A binder for this site on a carboxylesterase from Pseudomonadota has to deal with mixed chemistry. Hydrophobic side chains on helices and loops lie among acidic groups and stretches of polar backbone, and it is hard to bury the former without stripping water from the latter. The binder here is a 124-residue nanobody. Every structure and binding effect I describe comes from computation, with nothing measured at the bench.

Target sequence: MLEKITLEPQALATASIIWLHGLGADGHDFVPIAEELGLLQVRYIFPHAPVRPISLNNGYPMRGWYDIFGLGLDSQQDEAGIRAMQSEIETLVQDEIARGIPAERILLAGFSQGGAMALQTALRYPHKLAGVLALSTYLPLKPTLATEKHAANQATPIFMAHGTDDSVILPATAAISRDVLRDNGYALEWHTYDMPHSVCAEEIDDIRQFLQRVLS

Starting nanobody: EVQLVESGGGLVQPGGSLRLSCAASGFIFKLSYMSWVRQAPGKGLEWVAVIGPGDARIDYVDSVKGRFTISRDNAKKSLYLQMNSLRAEDTAVYYCARTSWGAMARSVDGIDVRGQGTLVTVSS

Co-folded model of the target and the binder:
Amino acid sequence: MLEKITLEPQALATASIIWLHGLGADGHDFVPIAEELGLLQVRYIFPHAPVRPISLNNGYPMRGWYDIFGLGLDSQQDEAGIRAMQSEIETLVQDEIARGIPAERILLAGFSQGGAMALQTALRYPHKLAGVLALSTYLPLKPTLATEKHAANQATPIFMAHGTDDSVILPATAAISRDVLRDNGYALEWHTYDMPHSVCAEEIDDIRQFLQRVLS
Amino acid sequence: EVQLVESGGGLVQPGGSLRLSCAASGFIFKLSYMSWVRQAPGKGLEWVAVIGPGDARIDYVDSVKGRFTISRDNAKKSLYLQMNSLRAEDTAVYYCARTSWGAMARSVDGIDVRGQGTLVTVSS
């Protein structure tokens, strides 16, 4: 069970966004961005990743959704960790459904490692979601997508954004993920900005416009 | 144009205090991870402190914990470093920096922009 921050809208919530932070951060990172978005009637769920030893950082414990062995295109991925965390995030989606938000009004968002989890979870989810925000991230477990993707989310809109100067997740890595998603027929918006591994003002404006469309 | 302009450095005795300021422009300051880094004479850059958006994710290098306080004023687009109980080994050029999100925020490797620096000399 993931600890989380919940931001309730002033009016009755009609949609929910579950927003997953990056490696080494926590659920506070995107609270100010949610406030800047200015959306009405949206509940935000910001879970905290569990503290775990991270192999890439010599076992140093930090908040991570799954373990990281390397950042290269050919690096092994923590498949067991990714799948275990997918189940935890699905529980968060089910909790929002139980609170009265239909699945088609629930959106998964994430930055970096959290964006990978948003893609992993949403594209395999057996009920149509509102959309996916995949920010400064990559598609995990790429070889499994074609066989594991669920028809319920084939038409679900995906917003992908990346910094052209990102030295943590290289633009080439993000472009490969984009191409795999396109090859699998997904409705994909692809945006790049002149920034490093970060979030910029222009990106936030584009995210707002996307969210207004998919949560209308 | 992104600009970071540091001020507040100077000569101070051991045990003394200084407050560094950084004026930021050309980007949305309130949505940025900001850090202080320093370079002692003849040494490489060392990360000192970081503050995330919303004043979350505040952290310090061990050598300054309890003595230095990072803060920000988003209305003034300003970053601060309050330095108390200064020691000779704190002598360095201090730089205000914008840095990457996530784990790299506690590292000089995440910096994408820094200012020209302000010199702090701790000497009797």

Numbering runs sequentially along each chain and follows no antibody scheme. Mutations are always in the nanobody, and each mutant is compared with its parent, the best design up to that point.

K30G/G102L/D112P changes CDR1 and CDR3 together. In the parent, K30 forms a salt bridge with target E36, G102 grazes target L23, and D112 rests against target P196. I'd call this mutant a heavy loser for predicted binding. It has no reliable docked structure, so I can't divide the blame among a lost charge pair, a bulkier residue at 102 and a proline constraining the loop.

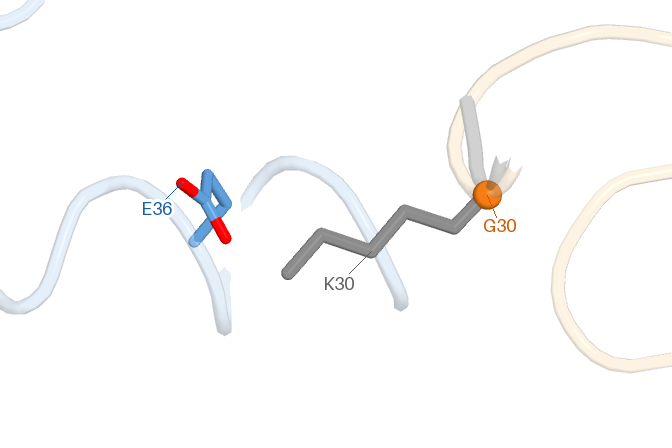
K30G is laid onto the parent's pose near target E36, with the old side chain in gray, the new in orange and target residues in blue. The close-ups each come from a single predicted structure, whose polar contacts are dashed; some don't hold up in repeat predictions, and the text doesn't count them.

L31W enlarges a CDR1 leucine that lies against P32 and I33 on a target helix. Scoring L31W suggests better binding, and it becomes the parent. The tryptophan keeps I33, gives up P32 and reaches target E36, C200, A201 and I204. The indole probably gains by spanning a broader, largely hydrophobic surface between two helical segments, although binder W101 loses a hydrogen bond to target S198 along the way.

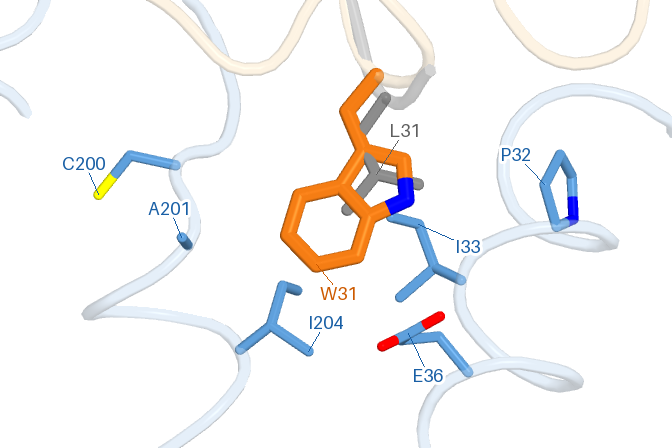
L31W is shown with target P32, I33, E36, C200, A201 and I204.

Y33F/P53A/M104D alters all three CDRs. Y33 lies against target D29 and hydrogen-bonds to it, P53 lightly brushes target D29 and P32, and M104 leans on target V168. The variant is predicted to bind far less tightly than the parent, and its placement is uncertain. Removing the tyrosine hydroxyl and putting a carboxylate beside a valine could each be costly, but neither is tested alone here.

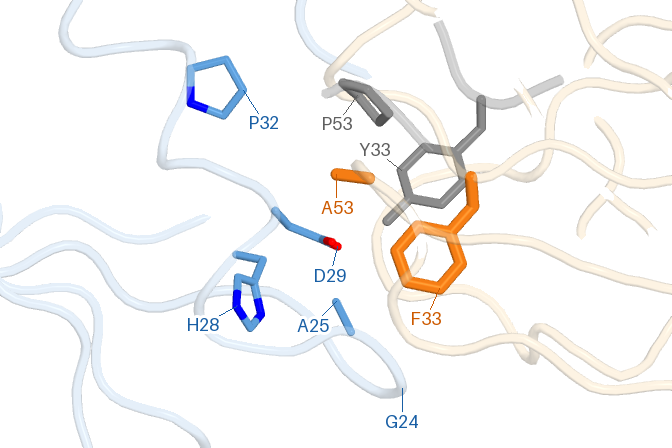
Y33F and P53A are shown with target G24, A25, H28, D29 and P32.

Y33T/R57K/S100R replaces the same tyrosine and two other residues. R57 in CDR2 hydrogen-bonds to the backbone of target G24 and contacts target A25 and D26, while S100 in CDR3 just reaches target H197. Introduced into this binder, the trio is a major setback for computed binding. No trustworthy complex emerges. Threonine may be too short to reach the aspartate, lysine lacks arginine's hydrogen-bonding geometry, and an arginine at 100 may not fit.

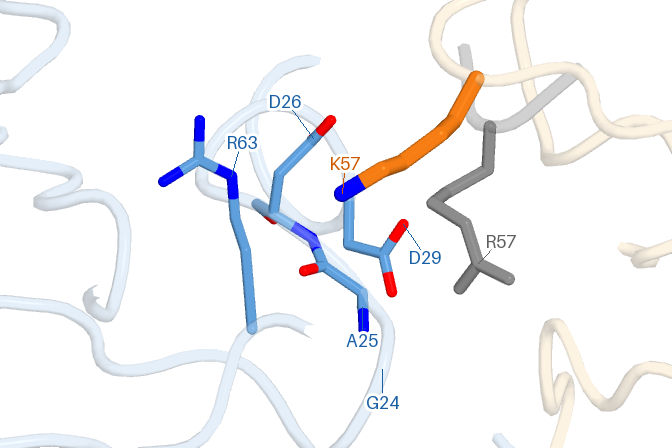
R57K is laid onto the parent's pose near target G24, A25, D26, D29 and R63.

R57E/G102L/D112M reverses the charge of the arginine beside target G24, A25 and D26, enlarges the glycine near target L23, and replaces the aspartate on target P196. I'd call it a loser by a wide predicted margin. The model cannot place it with confidence. A glutamate might be repelled by target D26, and G102L has now appeared in two poor mutants, but the causes remain entangled.

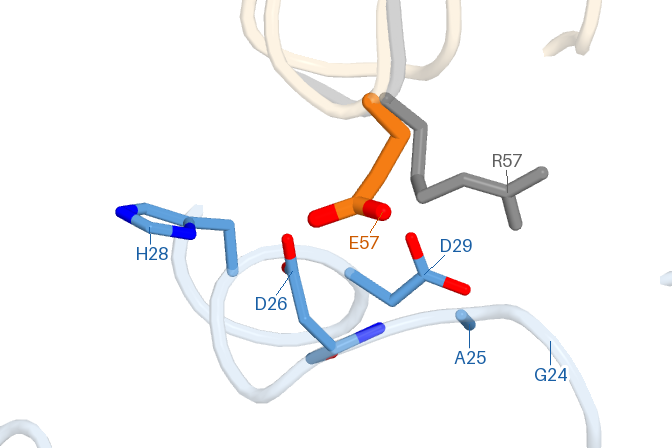
R57E is laid onto the parent's pose near target G24, A25, D26, H28 and D29.

G54S adds a small polar side chain to a CDR2 glycine that skims target P32. Scoring G54S suggests essentially unchanged binding, so the parent stays. The serine settles against target H28. There seems to be room for it, though the contact brings no evident benefit.

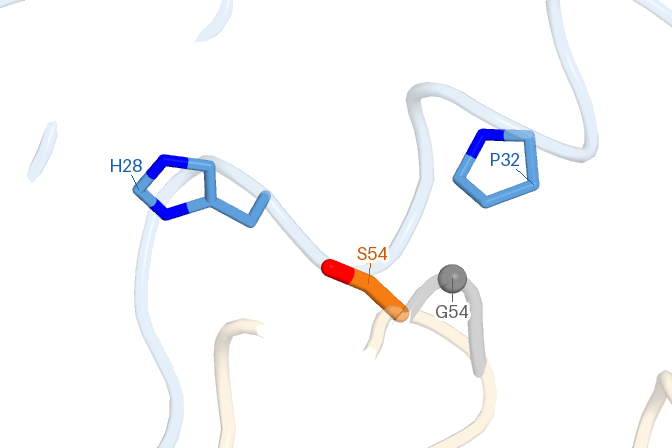
G54S is shown with target H28 and P32.

W101Y swaps one aromatic residue for another in CDR3. The tryptophan sits among target D29, F30, F111, S198 and V199, and its backbone hydrogen-bonds to that of target H197. By prediction, the W101Y variant should bind much less tightly than the parent. There is no dependable structure to read new contacts from. My inference is that this largely hydrophobic pocket needs the size and shape of an indole, and that a phenol fills it poorly while bringing in a hydroxyl that needs a partner.

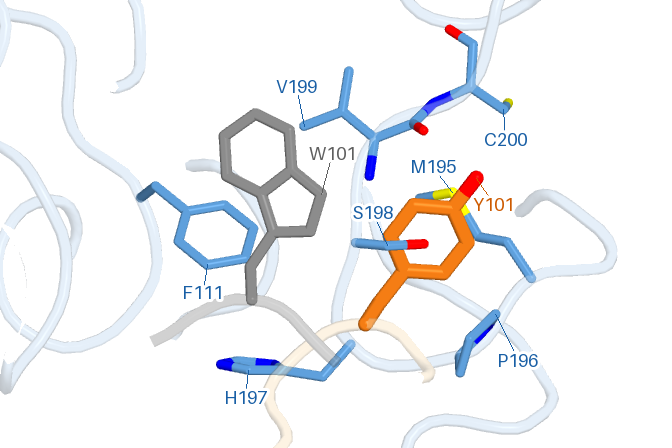
W101Y is laid onto the parent's pose among target F111 and the stretch from M195 to C200.

M104Y puts a ring in place of the flexible CDR3 methionine that contacts target V168. Introduced into this binder, it is a neutral change for modelled binding and is not kept. The tyrosine loses the valine contact and only grazes target L23, which suggests that methionine's particular fit contributes little.

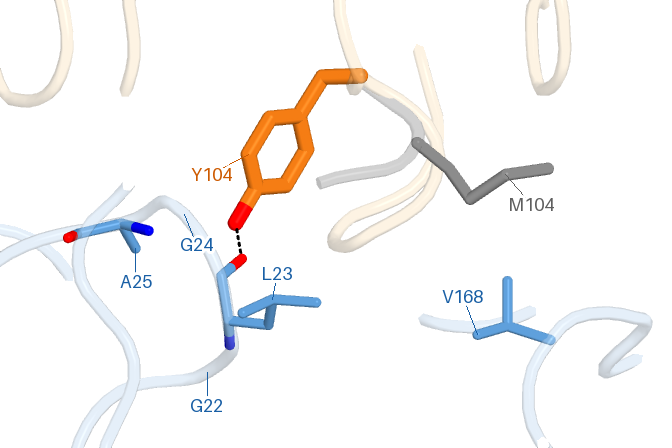
M104Y is shown with target G22, L23, G24, A25 and V168.

W31Y shrinks the CDR1 tryptophan that spans target I33, E36, C200, A201 and I204. I'd call W31Y a severe loser for expected binding. With no settled binding mode, I can only infer that being aromatic is not enough here, and that tyrosine cannot cover the patch as the wider indole does.

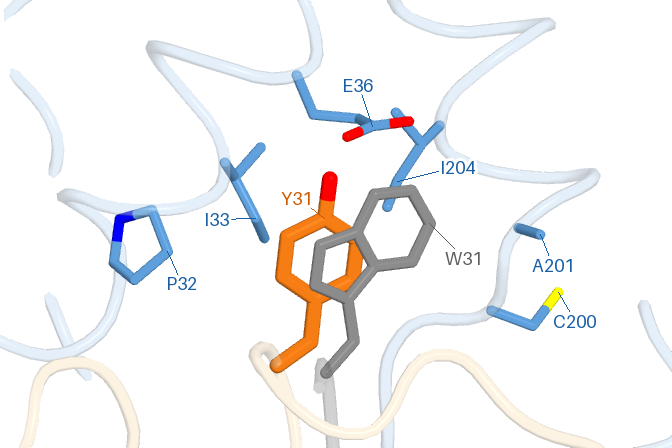
W31Y is shown with target P32, I33, E36, C200, A201 and I204.

Y33E changes only the tyrosine that lies against target D29 and hydrogen-bonds to it. Scoring Y33E suggests far poorer binding, and the docking is unresolved. The likely trouble is that a ring bearing a hydrogen-bond donor gives way to a carboxylate, which would face another carboxylate on the target.

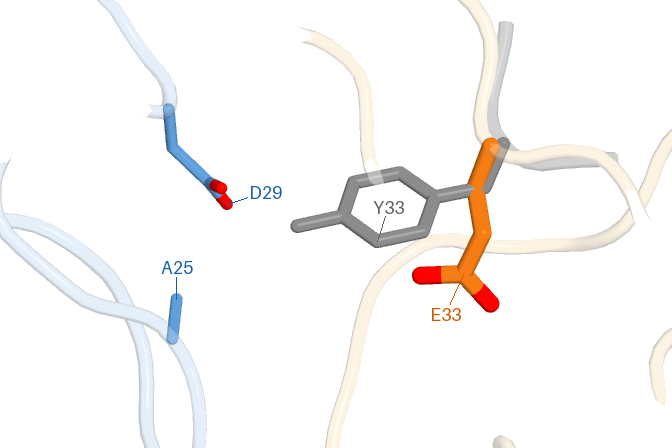
Y33E is shown with target A25 and D29.

K30R/G54S/R106I changes the lysine paired with target E36, the glycine near target P32, and a CDR3 arginine that lies against target Y60 and hydrogen-bonds to it. The variant is expected to bind more tightly than the parent, and all three mutations are carried forward. R30 keeps the salt bridge, S54 now rests on target P32, and I106 retains only a glancing contact with target Y60. Since G54S was neutral alone, the gain presumably involves one of the other mutations or the combination. The contacts don't settle which.

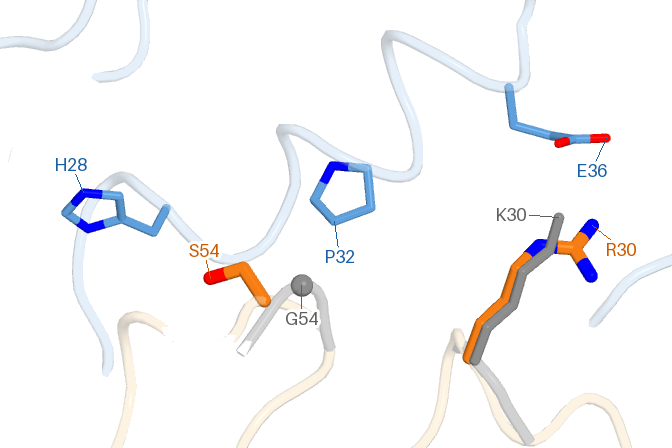
G54S and K30R are shown with target H28, P32 and E36.

R57Y replaces the CDR2 arginine, which in this parent hydrogen-bonds to the backbone of target G24 and touches target A25. Introduced into this binder, R57Y is a large setback for predicted binding. Yet the tyrosine keeps the hydrogen bond and lies against both residues, so the contacts don't explain the loss. Arginine's positive charge may matter near target D26 and D29, but that is conjecture.

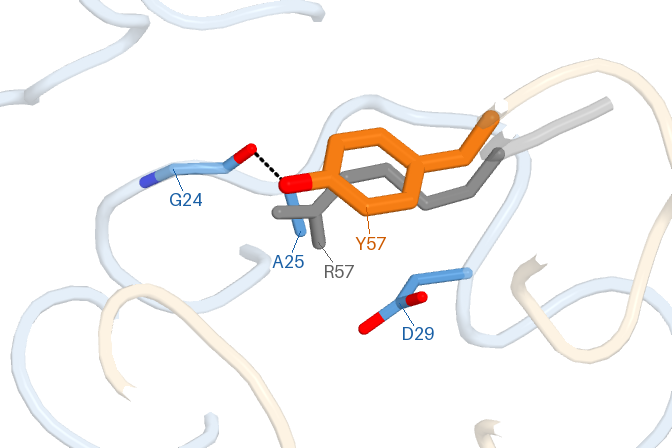
R57Y is shown with target G24, A25 and D29.

Y33D/R57N/S100G shortens the tyrosine on target D29, the arginine on target G24 and A25, and the serine at the fringe of target V168 and H197. I'd call this a loser for computed binding, and by a long way. It yields no convincing complex. The result agrees with the single mutations at 33 and 57, again placing an acid near target D29 and removing the arginine, though I can't assign each change its share.

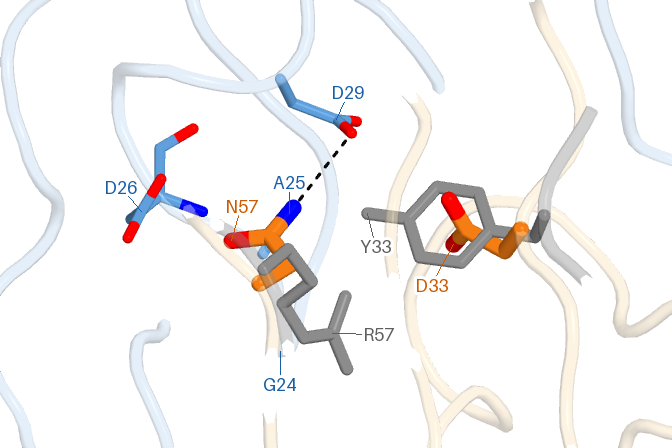
R57N and Y33D are shown with target G24, A25, D26 and D29.

I28S trades a hydrophobic CDR1 residue resting on target A201 for a small polar one. Scoring I28S suggests much better binding, and it becomes the parent. The serine tucks against target C200 and hydrogen-bonds to the backbone of A201. Elsewhere, binder W31 picks up target P32, binder R98 meets target P196, and binder W101 recovers its hydrogen bond to target S198, while binder R57 loses its contact with target A25. The smaller residue probably both satisfies a backbone polar group and lets the neighbouring loops seat better.

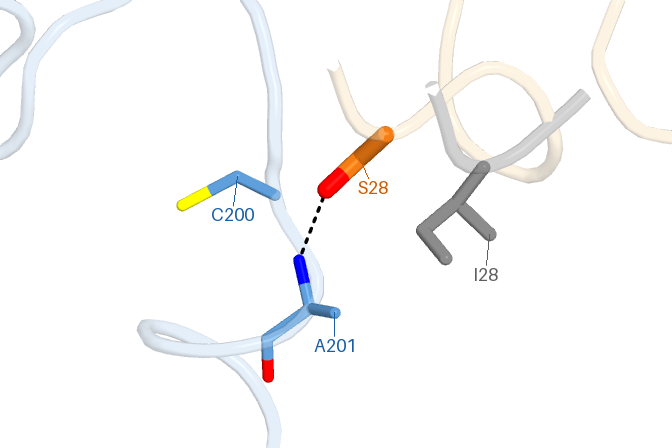
I28S is shown with target C200 and A201.

D109E lengthens a CDR3 aspartate that has no persistent contact with the target. In the model, the D109E variant should bind about as well as the parent, which is retained. The glutamate only just reaches target S167, as one might expect of a conservative change at the periphery.

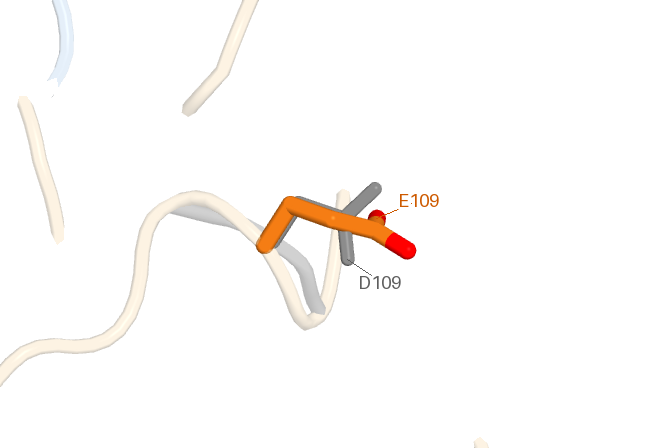
D109E is shown with no target residue close enough to be drawn.

T99G/W101R/A103G remodels CDR3. T99 makes no lasting target contact, W101 fills the pocket lined by target F30, I33, F111 and V199, and A103 touches target L23 and M62 while making a main-chain hydrogen bond with L23. Introduced into this binder, the set is a drastic setback for predicted binding, with no reliable bound arrangement. Burying a charge in the tryptophan's pocket is my main suspect, although the glycines could also loosen the loop.

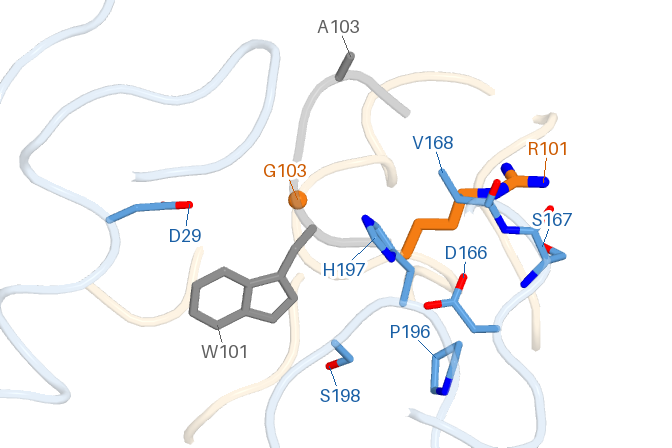
W101R and A103G are laid onto the parent's pose near target D29, D166, S167, V168, P196, H197 and S198.

The best design of the series is therefore I28S/K30R/L31W/G54S/R106I. It is predicted to bind far better than the starting nanobody, and its interface is modelled with confidence.

Final sequence: EVQLVESGGGLVQPGGSLRLSCAASGFSFRWSYMSWVRQAPGKGLEWVAVIGPSDARIDYVDSVKGRFTISRDNAKKSLYLQMNSLRAEDTAVYYCARTSWGAMAISVDGIDVRGQGTLVTVSS

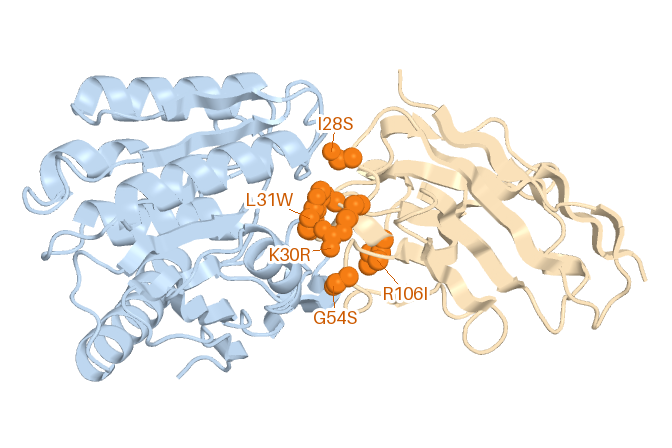
The whole final complex is shown with the target in pale blue, the binder in pale orange and the side chains that differ from the start as orange spheres.

For this target, the predictions favor a pair of tryptophans supported by well-placed polar groups. Binder W101 occupies the pocket around target F30, I33, F111 and V199, with hydrogen bonds to target H197 and S198, while binder W31 bridges the helical surfaces bearing target I33 and I204. At binder position 28, a small serine that can bond to the backbone of target A201 is preferred to isoleucine. Tyrosine is favored at 33 as the partner of target D29, and arginine at 57 beside the target's G24 loop. Binder A103 adds a main-chain bond to target L23, though its contribution is never isolated.

Binder positions 54, 104 and 109 look more forgiving, accepting serine, tyrosine and glutamate respectively with little predicted effect. The predictions argue against tyrosine in place of either tryptophan or of R57, and against an acid at 33 facing target D29. I would also be wary of adding bulk at binder positions 100 and 102 or replacing D112, although that evidence comes only from combined mutations.